# An antibody Fv against the acetolactate synthase small subunit

The antibody covered a helix face, an acidic loop and neighbouring tyrosine-bearing strands on the Rhizobiaceae acetolactate synthase small subunit. All structures and binding effects described here were computed, not measured.

Target sequence: MLIQQLPDEPVAGAIIVKLYRYGDEVRGYVRQVVDPSKDDVIFPGEEMEPEAAFRLAEAHSRGEAPIYVELVEDVQWDSNWGTLIS

Starting antibody: VH: EVQLVQSGAEVKKPGASVKVSCKASGYTNSFIYWHWVRQAPGQGLEWIGGIIEGIGYAKYRQKFQGRVTMTADTSTSTVYMELSSLRSEDTAVYYCARKGFGPLEGLRYYGIDVWGQGTLVTVSS VL: DVQVTQSPSSLSASVGDRVTITCRSSQSVDHIVPLSHLSWYLHKPGKAPQLLIYEYSKRASGVPDRFSGSGSGTDFTLTISSLQPEDFATYYCMQSGFGGRTFGQGTKVEIK

Structure prediction before any mutation:
């Protein structure tokens, strides 16, 4: 799966996997841009391991919406999640 | 508006398994996190685990690991919980539950506000 | 696993009283907003649980103004400003996040 880093101005409908470090784990959640002036939608409002977050994002995208990743704090990319491109 | 209808009461012997179903009516959203919660007589609410339908994601409370399996059939809008190696202390009312489609859809966390009617499972010899 | 402890385990009060129930989580729920939160439920025998408060302090749809939630970090409070006859129930806090859900042990509210 090809994954892009989050741009400054993602389009409405963009699906974002946010990854962050919590203790010794990397956790994530999936959000979708609805309107730049409003809060995003959070699917399903739950945090999960990165592999599950990417599965959920791909399921919501259905190959149509762009999928981005937001790496927060000191998260290191893991090639098991996919191919990160810029 | 979504409503959850659970399967009927069950009576089981120790060592058996039980499979409780939960069917959503009016369901239109996918990839919702479904929860199973039980209450034994004289006890509080206890979260058992949950699944996100459609992606094979399940999490279980540690005490149920190895005894519980949660599955979904997206074609029938039905989720299932199977609990094996039943003991008398598993006697309880079992609830399925999820987030509804209320006015706060998608913008913030929302609690678990749609609950099934409950299924009594009695484990006795 | 996250542990959640309520206090008191039970209480008796009169109609019109101010009732306060506290909830303490073993891990902070404000660590990463908006991913984890604390909520409050009402449960009566023979009925499904009812959501009262979500995201610390927000009332669910149809919940009367006498119910309010507050707190942060590990310490949270449900307040019923003027207890009504229909408020006889067991109240639960629930912490969500960290891959799961954890209920407190419950607080039974009885009217004298």
């Amino acid at each position: 799966m090809l994954i892009q880093q989050l741009p400054d101005e993602p389009v409405a409908g963009a699906i974002i996997v946010k990854l962050y470090r919590y203790g010794d784990e990397v956790r994530g959640y999936v959000r979708q841009v609805v309107d730049p002036s409003k809060d995003d939608v959070i699917f399903p409002g739950e945090e999960m391991e990165p592999e599950a977050a990417f599965r959920l994002a791909e399921a919501h995208s259905r190959g149509e919406a762009p999928i981005y990743v937001e790496l927060v704090e000191d998260v290191q990319w893991d090639s098991n999640w996919g191919t990160l491109i810029s | 508006e979504v409503q959850l209808v659970q399967s009927g009461a069950e009576v089981k012997k120790p060592g058996a398994s039980v499979k409780v179903s939960c069917k959503a009516s009016g369901y239109t959203n996918s990839f919702i996190y479904w929860h199973w919660v039980r209450q034994a007589p004289g006890q509080g609410l206890e979260w058992i685990g949950g699944i996100i339908e459609g992606i094979g994601y399940a999490k279980y409370r540690q005490k149920f690991q190895g005894r519980v399996t949660m599955t979904a059939d997206t074609s029938t809008s039905t989720v299932y919980m199977e609990l094996s190696s039943l003991r008398s202390e598993d006697t309880a009312v079992y609830y399925c539950a999820r987030k509804g489609f209320g006015p706060l859809e998608g913008l913030r966390y929302y609690g678990i506000d749609v609950w099934g009617q409950g299924t009594l499972v009695t484990v006795s010899s | 696993d996250v542990q959640v402890t309520q206090s008191p385990s039970s209480l008796s009060a009169s109609v019109g009283d101010r009732v306060t129930i506290t909830c303490r989580s073993s891990q902070s729920v404000d660590h990463i907003v908006p991913l984890s939160h604390l909520s409050w439920y009402l449960h009566k025998p023979g009925k499904a649980p009812q959501l009262l408060i979500y995201e610390y302090s927000k009332r669910a749809s149809g919940v009367p103004d006498r119910f309010s939630g507050s707190g942060s970090g590990t310490d949270f409070t449900l307040t019923i400003s003027s207890l009504q006859p229909e408020d006889f129930a067991t109240y639960y806090c629930m912490q969500s996040g960290f891959g799961g859900r954890t209920f407190g042990q419950g607080t039974k509210v009885e009217i004298k």

Numbering is sequential along each chain. Residues marked heavy or light belong to the antibody, and all others to the target.

Initially, heavy Phe31, heavy Ile55 and heavy Tyr57 lay along the helix. Heavy Tyr33 and light Arg101 met Glu46 in the acidic loop, while CDR-L1 reached Tyr20, Tyr22 and Tyr29. Each trial was built on and compared with the best design so far, called the reference.

## The strands and the helix face

Trial 1 combined heavy G106Y, light P34E and light G99R, and predicted binding was essentially unchanged. Light Glu34 traded proline's contact with Ile42 for a salt bridge to Lys18 and a hydrogen bond to Tyr29. Light Arg99 paired with Glu25, while heavy Tyr106 only grazed Ile42. Heavy Arg108 lost its salt bridge to Asp39, perhaps offsetting the gains. The starting design remained the reference.

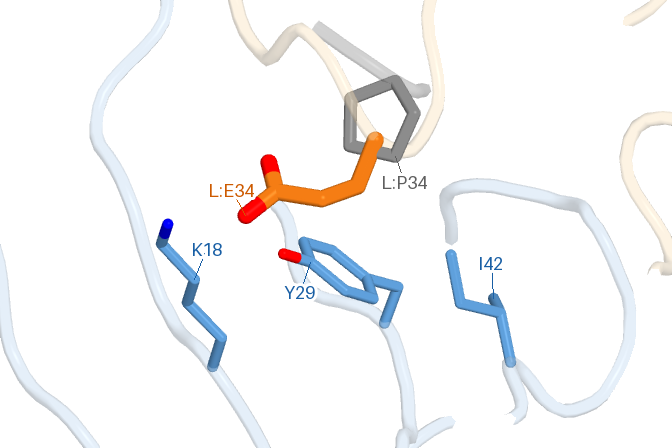
Light P34E is shown with Lys18, Tyr29 and Ile42, with the old side chain gray, the new one orange and target residues blue. Throughout, dashed lines are the polar contacts of just the one model drawn; the text follows the consensus of the predictions, so the two can differ.

Trial 2 introduced heavy F31H, heavy I55K and heavy L107R, and predicted affinity decreased sharply. The complex could not be modelled with confidence, so the new contacts were unknown. Heavy Phe31 and heavy Ile55 had both covered Leu56, and making them polar plausibly removed a hydrophobic anchor.

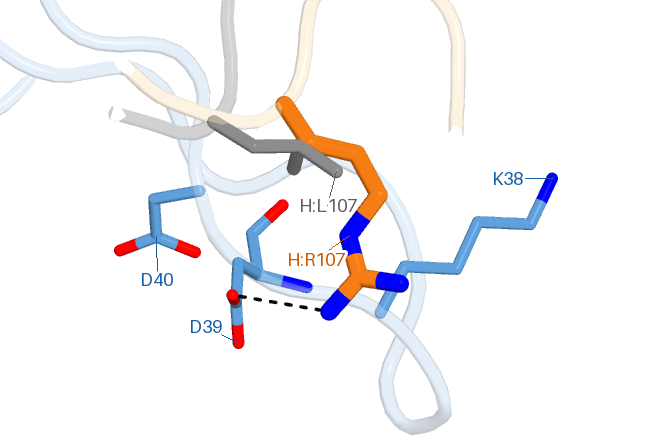
Heavy L107R is shown with target Lys38, Asp39 and Asp40.

In trial 3, heavy G54I and light H31R were predicted to be advantageous, and both entered the reference. Heavy Ile54 brushed Leu56 and Ala59, where glycine had made no lasting contact, while light Arg31 gave up histidine's contact with Tyr22. Heavy Ile52 gained Met48, heavy Ile55 gained Ala52, and heavy Lys59 hydrogen-bonded to the Glu47 backbone. A better-seated CDR-H2 may explain the result, though neither replacement was tested alone.

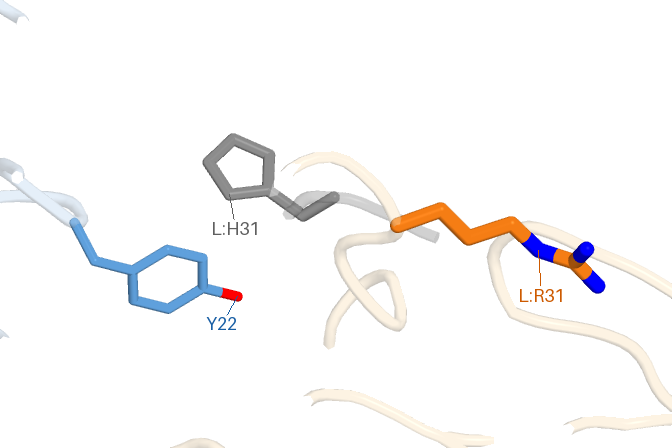
Light H31R is shown with target Tyr22.

Trial 4 tested heavy F31K, heavy Y109I and light F98V, which were predicted to be tolerated but were not kept. Heavy Lys31 hydrogen-bonded to His60, but lost the ring's contacts with Leu56 and Ala59 and brought a positive charge near Arg62. Light Val98 lay against Tyr22, Arg27 and Glu47 without the earlier backbone hydrogen bond to Glu47. Heavy Ile109 stayed peripheral. Gains and losses apparently balanced.

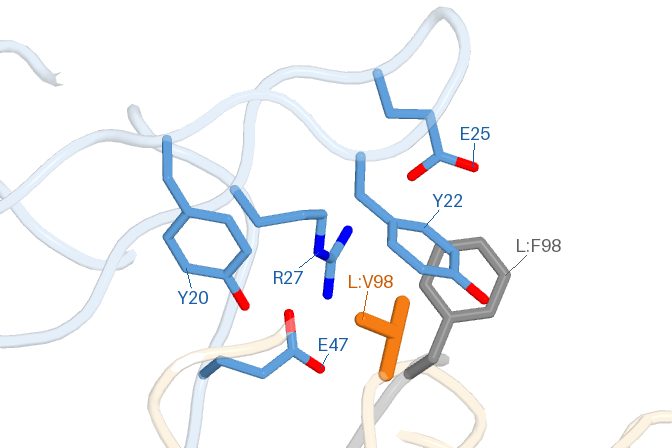
Light F98V is shown with target Tyr22, Arg27 and Glu47.

With heavy F31K, light V33K and light S36K in trial 5, computed binding went down. Heavy Lys31 again sat near Arg62, now without its hydrogen bond. Light Val33 had rested against Tyr20 and Tyr29, whereas lysine only skimmed Tyr29, and light Lys36 found no partner. A compact nonpolar side chain probably suited those rings better than a long charged one.

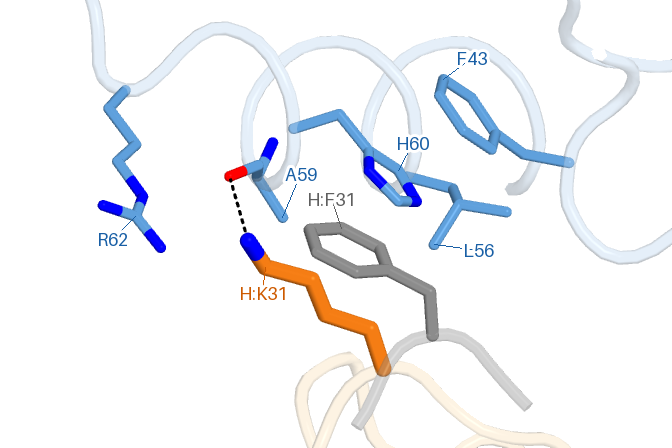
Heavy F31K is shown with target Leu56, Ala59, His60 and Arg62.

## The acidic loop and the adjoining helix

Trial 6 made heavy L107D, light F98V and light R101Y, leaving predicted binding about the same and the reference in place. Light Tyr101 replaced the salt bridge to Glu46 with a hydrogen bond, and heavy Lys99 took over the charge pairing, possibly compensating. Light Val98 kept Tyr22 but lost the backbone bond to Glu47. Heavy Asp107 did not engage the target.

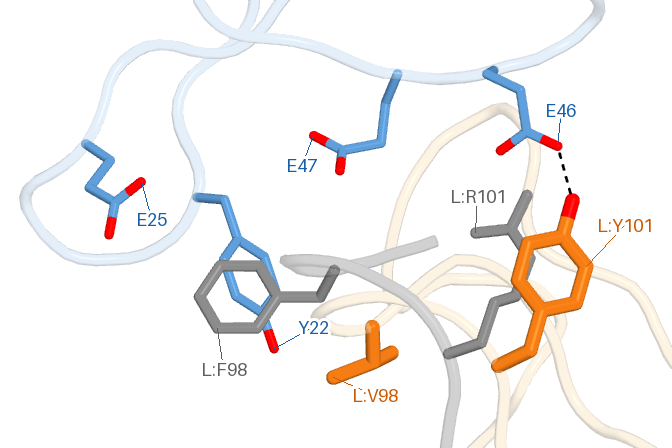
Light F98V and light R101Y are shown with target Tyr22, Glu46 and Glu47.

In trial 7, heavy I55E, light G97Y and light F98V were predicted to be severely damaging. Heavy Glu55 formed a salt bridge with Arg55 but surrendered isoleucine's backbone hydrogen bond there and its contacts with Ala52 and Leu56. Light Tyr97 added little, and heavy Tyr33 lost Pro44. Since light F98V had appeared in tolerated combinations, lost nonpolar contact on the helix seemed a likelier cause.

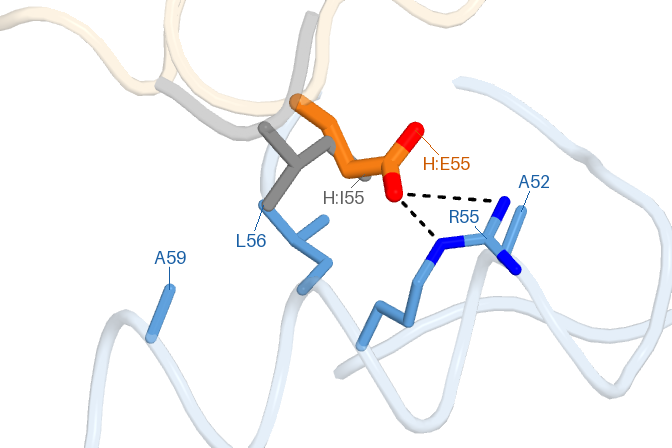
Heavy I55E is shown with target Ala52, Arg55 and Leu56.

Trial 8 brought heavy Y57W, light I32E and light P34E, and predicted affinity increased. Heavy Trp57 kept Met48 and Ala52 under a larger ring, although the hydrogen bond to Glu49 disappeared. Light Glu32 reached Tyr22, where isoleucine had been disengaged. Light Glu34 again bonded to Lys18 and Tyr29, and also leaned on Tyr20. Those bonds had brought no net gain in trial 1, so the benefit may have depended on the combination. All three replacements were carried forward.

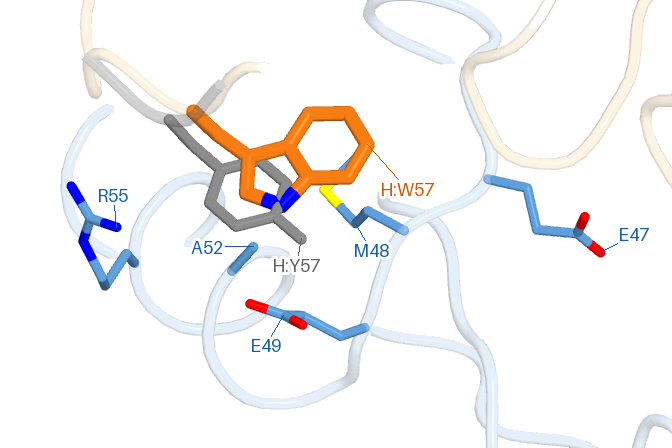
Heavy Y57W is shown with target Met48, Glu49 and Ala52.

Heavy Y33R and light F98H, in trial 9, were computed to be strongly unfavorable. Heavy Arg33 paired with Glu46 but lost tyrosine's contact with Pro44. Light His98 met Tyr22 and Arg27, abandoning Glu47 and Met48. The antibody shifted, with heavy Ile52 leaving Pro44 and heavy Trp57 leaving Met48. New salt bridges apparently could not replace a close fit against the loop.

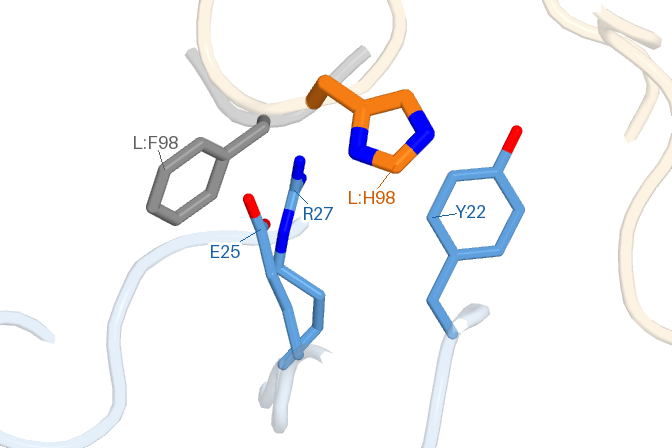
Light F98H is shown with target Tyr22, Glu25 and Arg27, with the old antibody laid onto the new pose.

Trial 10 combined heavy F101L, light D30E and light R101Y, and predicted binding was reduced. The first two positions made no lasting contact before or after. Light Tyr101 still touched Glu46, but the salt bridge was gone, and neither the hydrogen bond nor the substitute pairing of trial 6 appeared. That uncompensated loss may have been the cost.

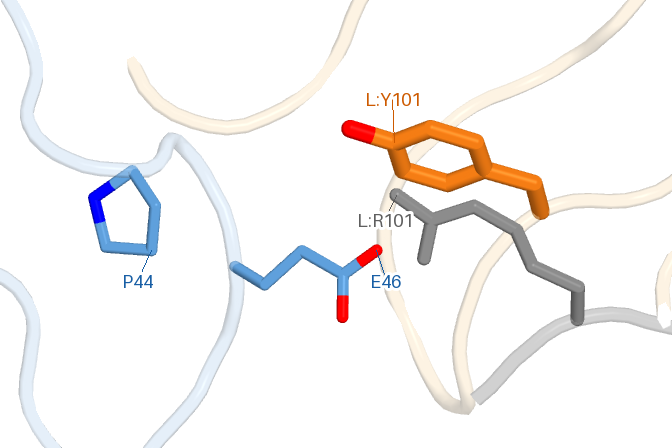
Light R101Y is shown with target Pro44 and Glu46.

In trial 11, heavy Y33F, heavy I55L and heavy R108K were predicted to be tolerated, without displacing the reference. Heavy Phe33 retained Pro44 and Glu46, suggesting that the ring mattered more than the hydroxyl. Heavy Leu55 held Arg55 and Leu56, though not Ala52, while heavy Lys108 loosened the contact with Ile42. Heavy Lys59 gained a salt bridge to Glu46 as light Glu34 lost its own to Lys18.

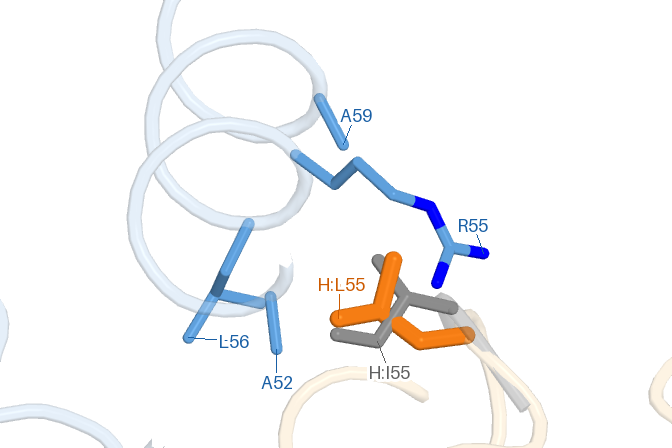
Heavy I55L is shown with target Ala52, Arg55 and Leu56.

## The interface rim, helix and tyrosine patch

Trial 12 introduced heavy K99E, heavy L104G and light H37G; computed binding went up, and this became the reference. None of the old side chains had steadily touched the target, and of the new residues only heavy Glu99 grazed it, at Pro44. The pose shifted: heavy Tyr33 moved from Glu46 to Gly45, heavy Ile52 from Pro44 to Leu56, and light Val33 from Tyr22 to Tyr20. The glycines may have let the loops resettle, but the contacts did not explain the gain.

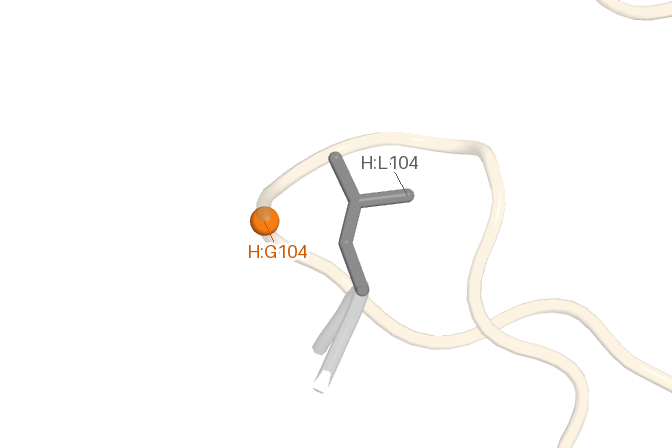
Heavy L104G is shown with the old antibody laid onto the new pose and no target residue near enough to draw.

After heavy F31H, heavy I52Y and light V33M in trial 13, predicted affinity decreased. Heavy His31 kept His60 but lost Ala59. Heavy Tyr52 exchanged Met48 for Pro44, hydrogen-bonding to its backbone, and light Met33 lost valine's contacts with Tyr20 and Glu73. Light Glu34 regained its bonds to Lys18 and Tyr29, seemingly too little to offset the lost packing.

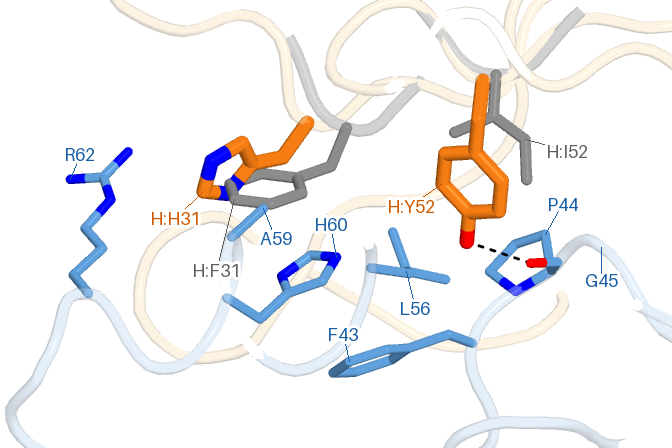
Heavy I52Y and heavy F31H are shown with target Pro44, Leu56, Ala59 and His60.

Trial 14, with heavy W57Y, light V33T and light G100P, was computed to be unfavorable. Heavy Tyr57 reached the same residues as tryptophan, light Thr33 swapped Glu73 for Tyr29, and light Pro100 remained marginal beside Glu46. Heavy Tyr33 gained a hydrogen bond to Glu46, but heavy Ile52 lost Met48 and light Leu35 lost Ile42 and Glu46. These indirect losses offered only a tentative explanation.

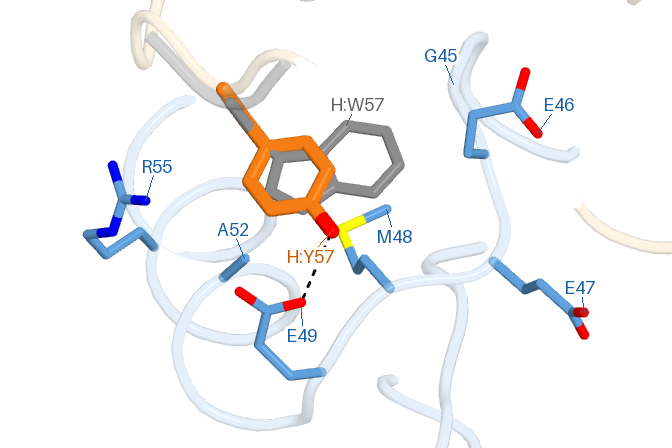
Heavy W57Y is shown with target Met48, Glu49 and Ala52.

In trial 15, heavy F31W, heavy R108Y and light V33P were predicted to be damaging. Heavy Trp31 preserved the contacts with Ala59 and His60, and heavy Tyr108 gained Pro44, but light Pro33 let go of Tyr20 and Glu73. The antibody shifted, separating heavy Ile52 from Met48 and light Leu35 from Ile42. Either the added aromatic bulk or proline's constrained backbone could have disturbed the fit.

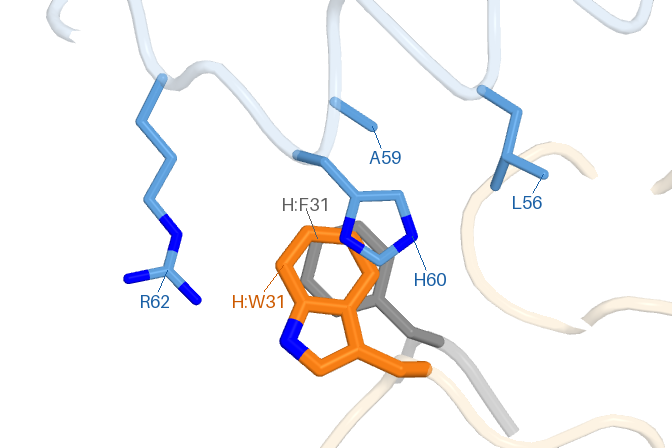
Heavy F31W is shown with target Leu56, Ala59, His60 and Arg62.

## The whole interface

The best design came from trial 12, with a confidently modelled interface and predicted binding greatly improved over the start. It carried heavy G54I, Y57W, K99E and L104G, together with light H31R, I32E, P34E and H37G.

Final antibody: VH: EVQLVQSGAEVKKPGASVKVSCKASGYTNSFIYWHWVRQAPGQGLEWIGGIIEIIGWAKYRQKFQGRVTMTADTSTSTVYMELSSLRSEDTAVYYCAREGFGPGEGLRYYGIDVWGQGTLVTVSS VL: DVQVTQSPSSLSASVGDRVTITCRSSQSVDREVELSGLSWYLHKPGKAPQLLIYEYSKRASGVPDRFSGSGSGTDFTLTISSLQPEDFATYYCMQSGFGGRTFGQGTKVEIK

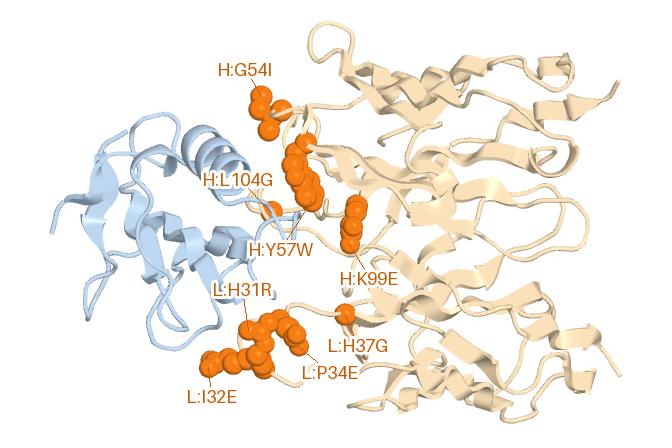
The final complex is shown with the target pale blue, the antibody pale orange and side chains that differ from the start as orange spheres.

Because replacements always came in groups, the preferences at single positions remained inferences. On the helix side, the predictions favored nonpolar cover: heavy Phe31 on Ala59 and His60, isoleucines at heavy 52, 54 and 55 across Met48, Arg55, Leu56 and Ala59, and heavy Trp57 on Met48 and Ala52, with a hydrogen bond to Glu49. Leucine appeared acceptable at heavy 55.

At the acidic loop, they favored an aromatic ring at heavy 33 against Pro44, positive partners in light Arg101 for Glu46 and heavy Lys59 for Glu47, and backbone hydrogen bonds from light Phe98 and light Gly99 to Glu47. Around the strands, they favored aliphatic light Val33 on Tyr20 and light Leu35 on Tyr29 and Ile42, with light Arg31 bonding to Glu73 and the Arg21 backbone.

The predictions argued against charge at heavy 55, arginine at heavy 33 and replacing light Val33, and no combination that altered heavy Phe31 improved computed binding. Above all, they disfavored gaining a salt bridge at the expense of nonpolar contact with the helix or the loop leading into it.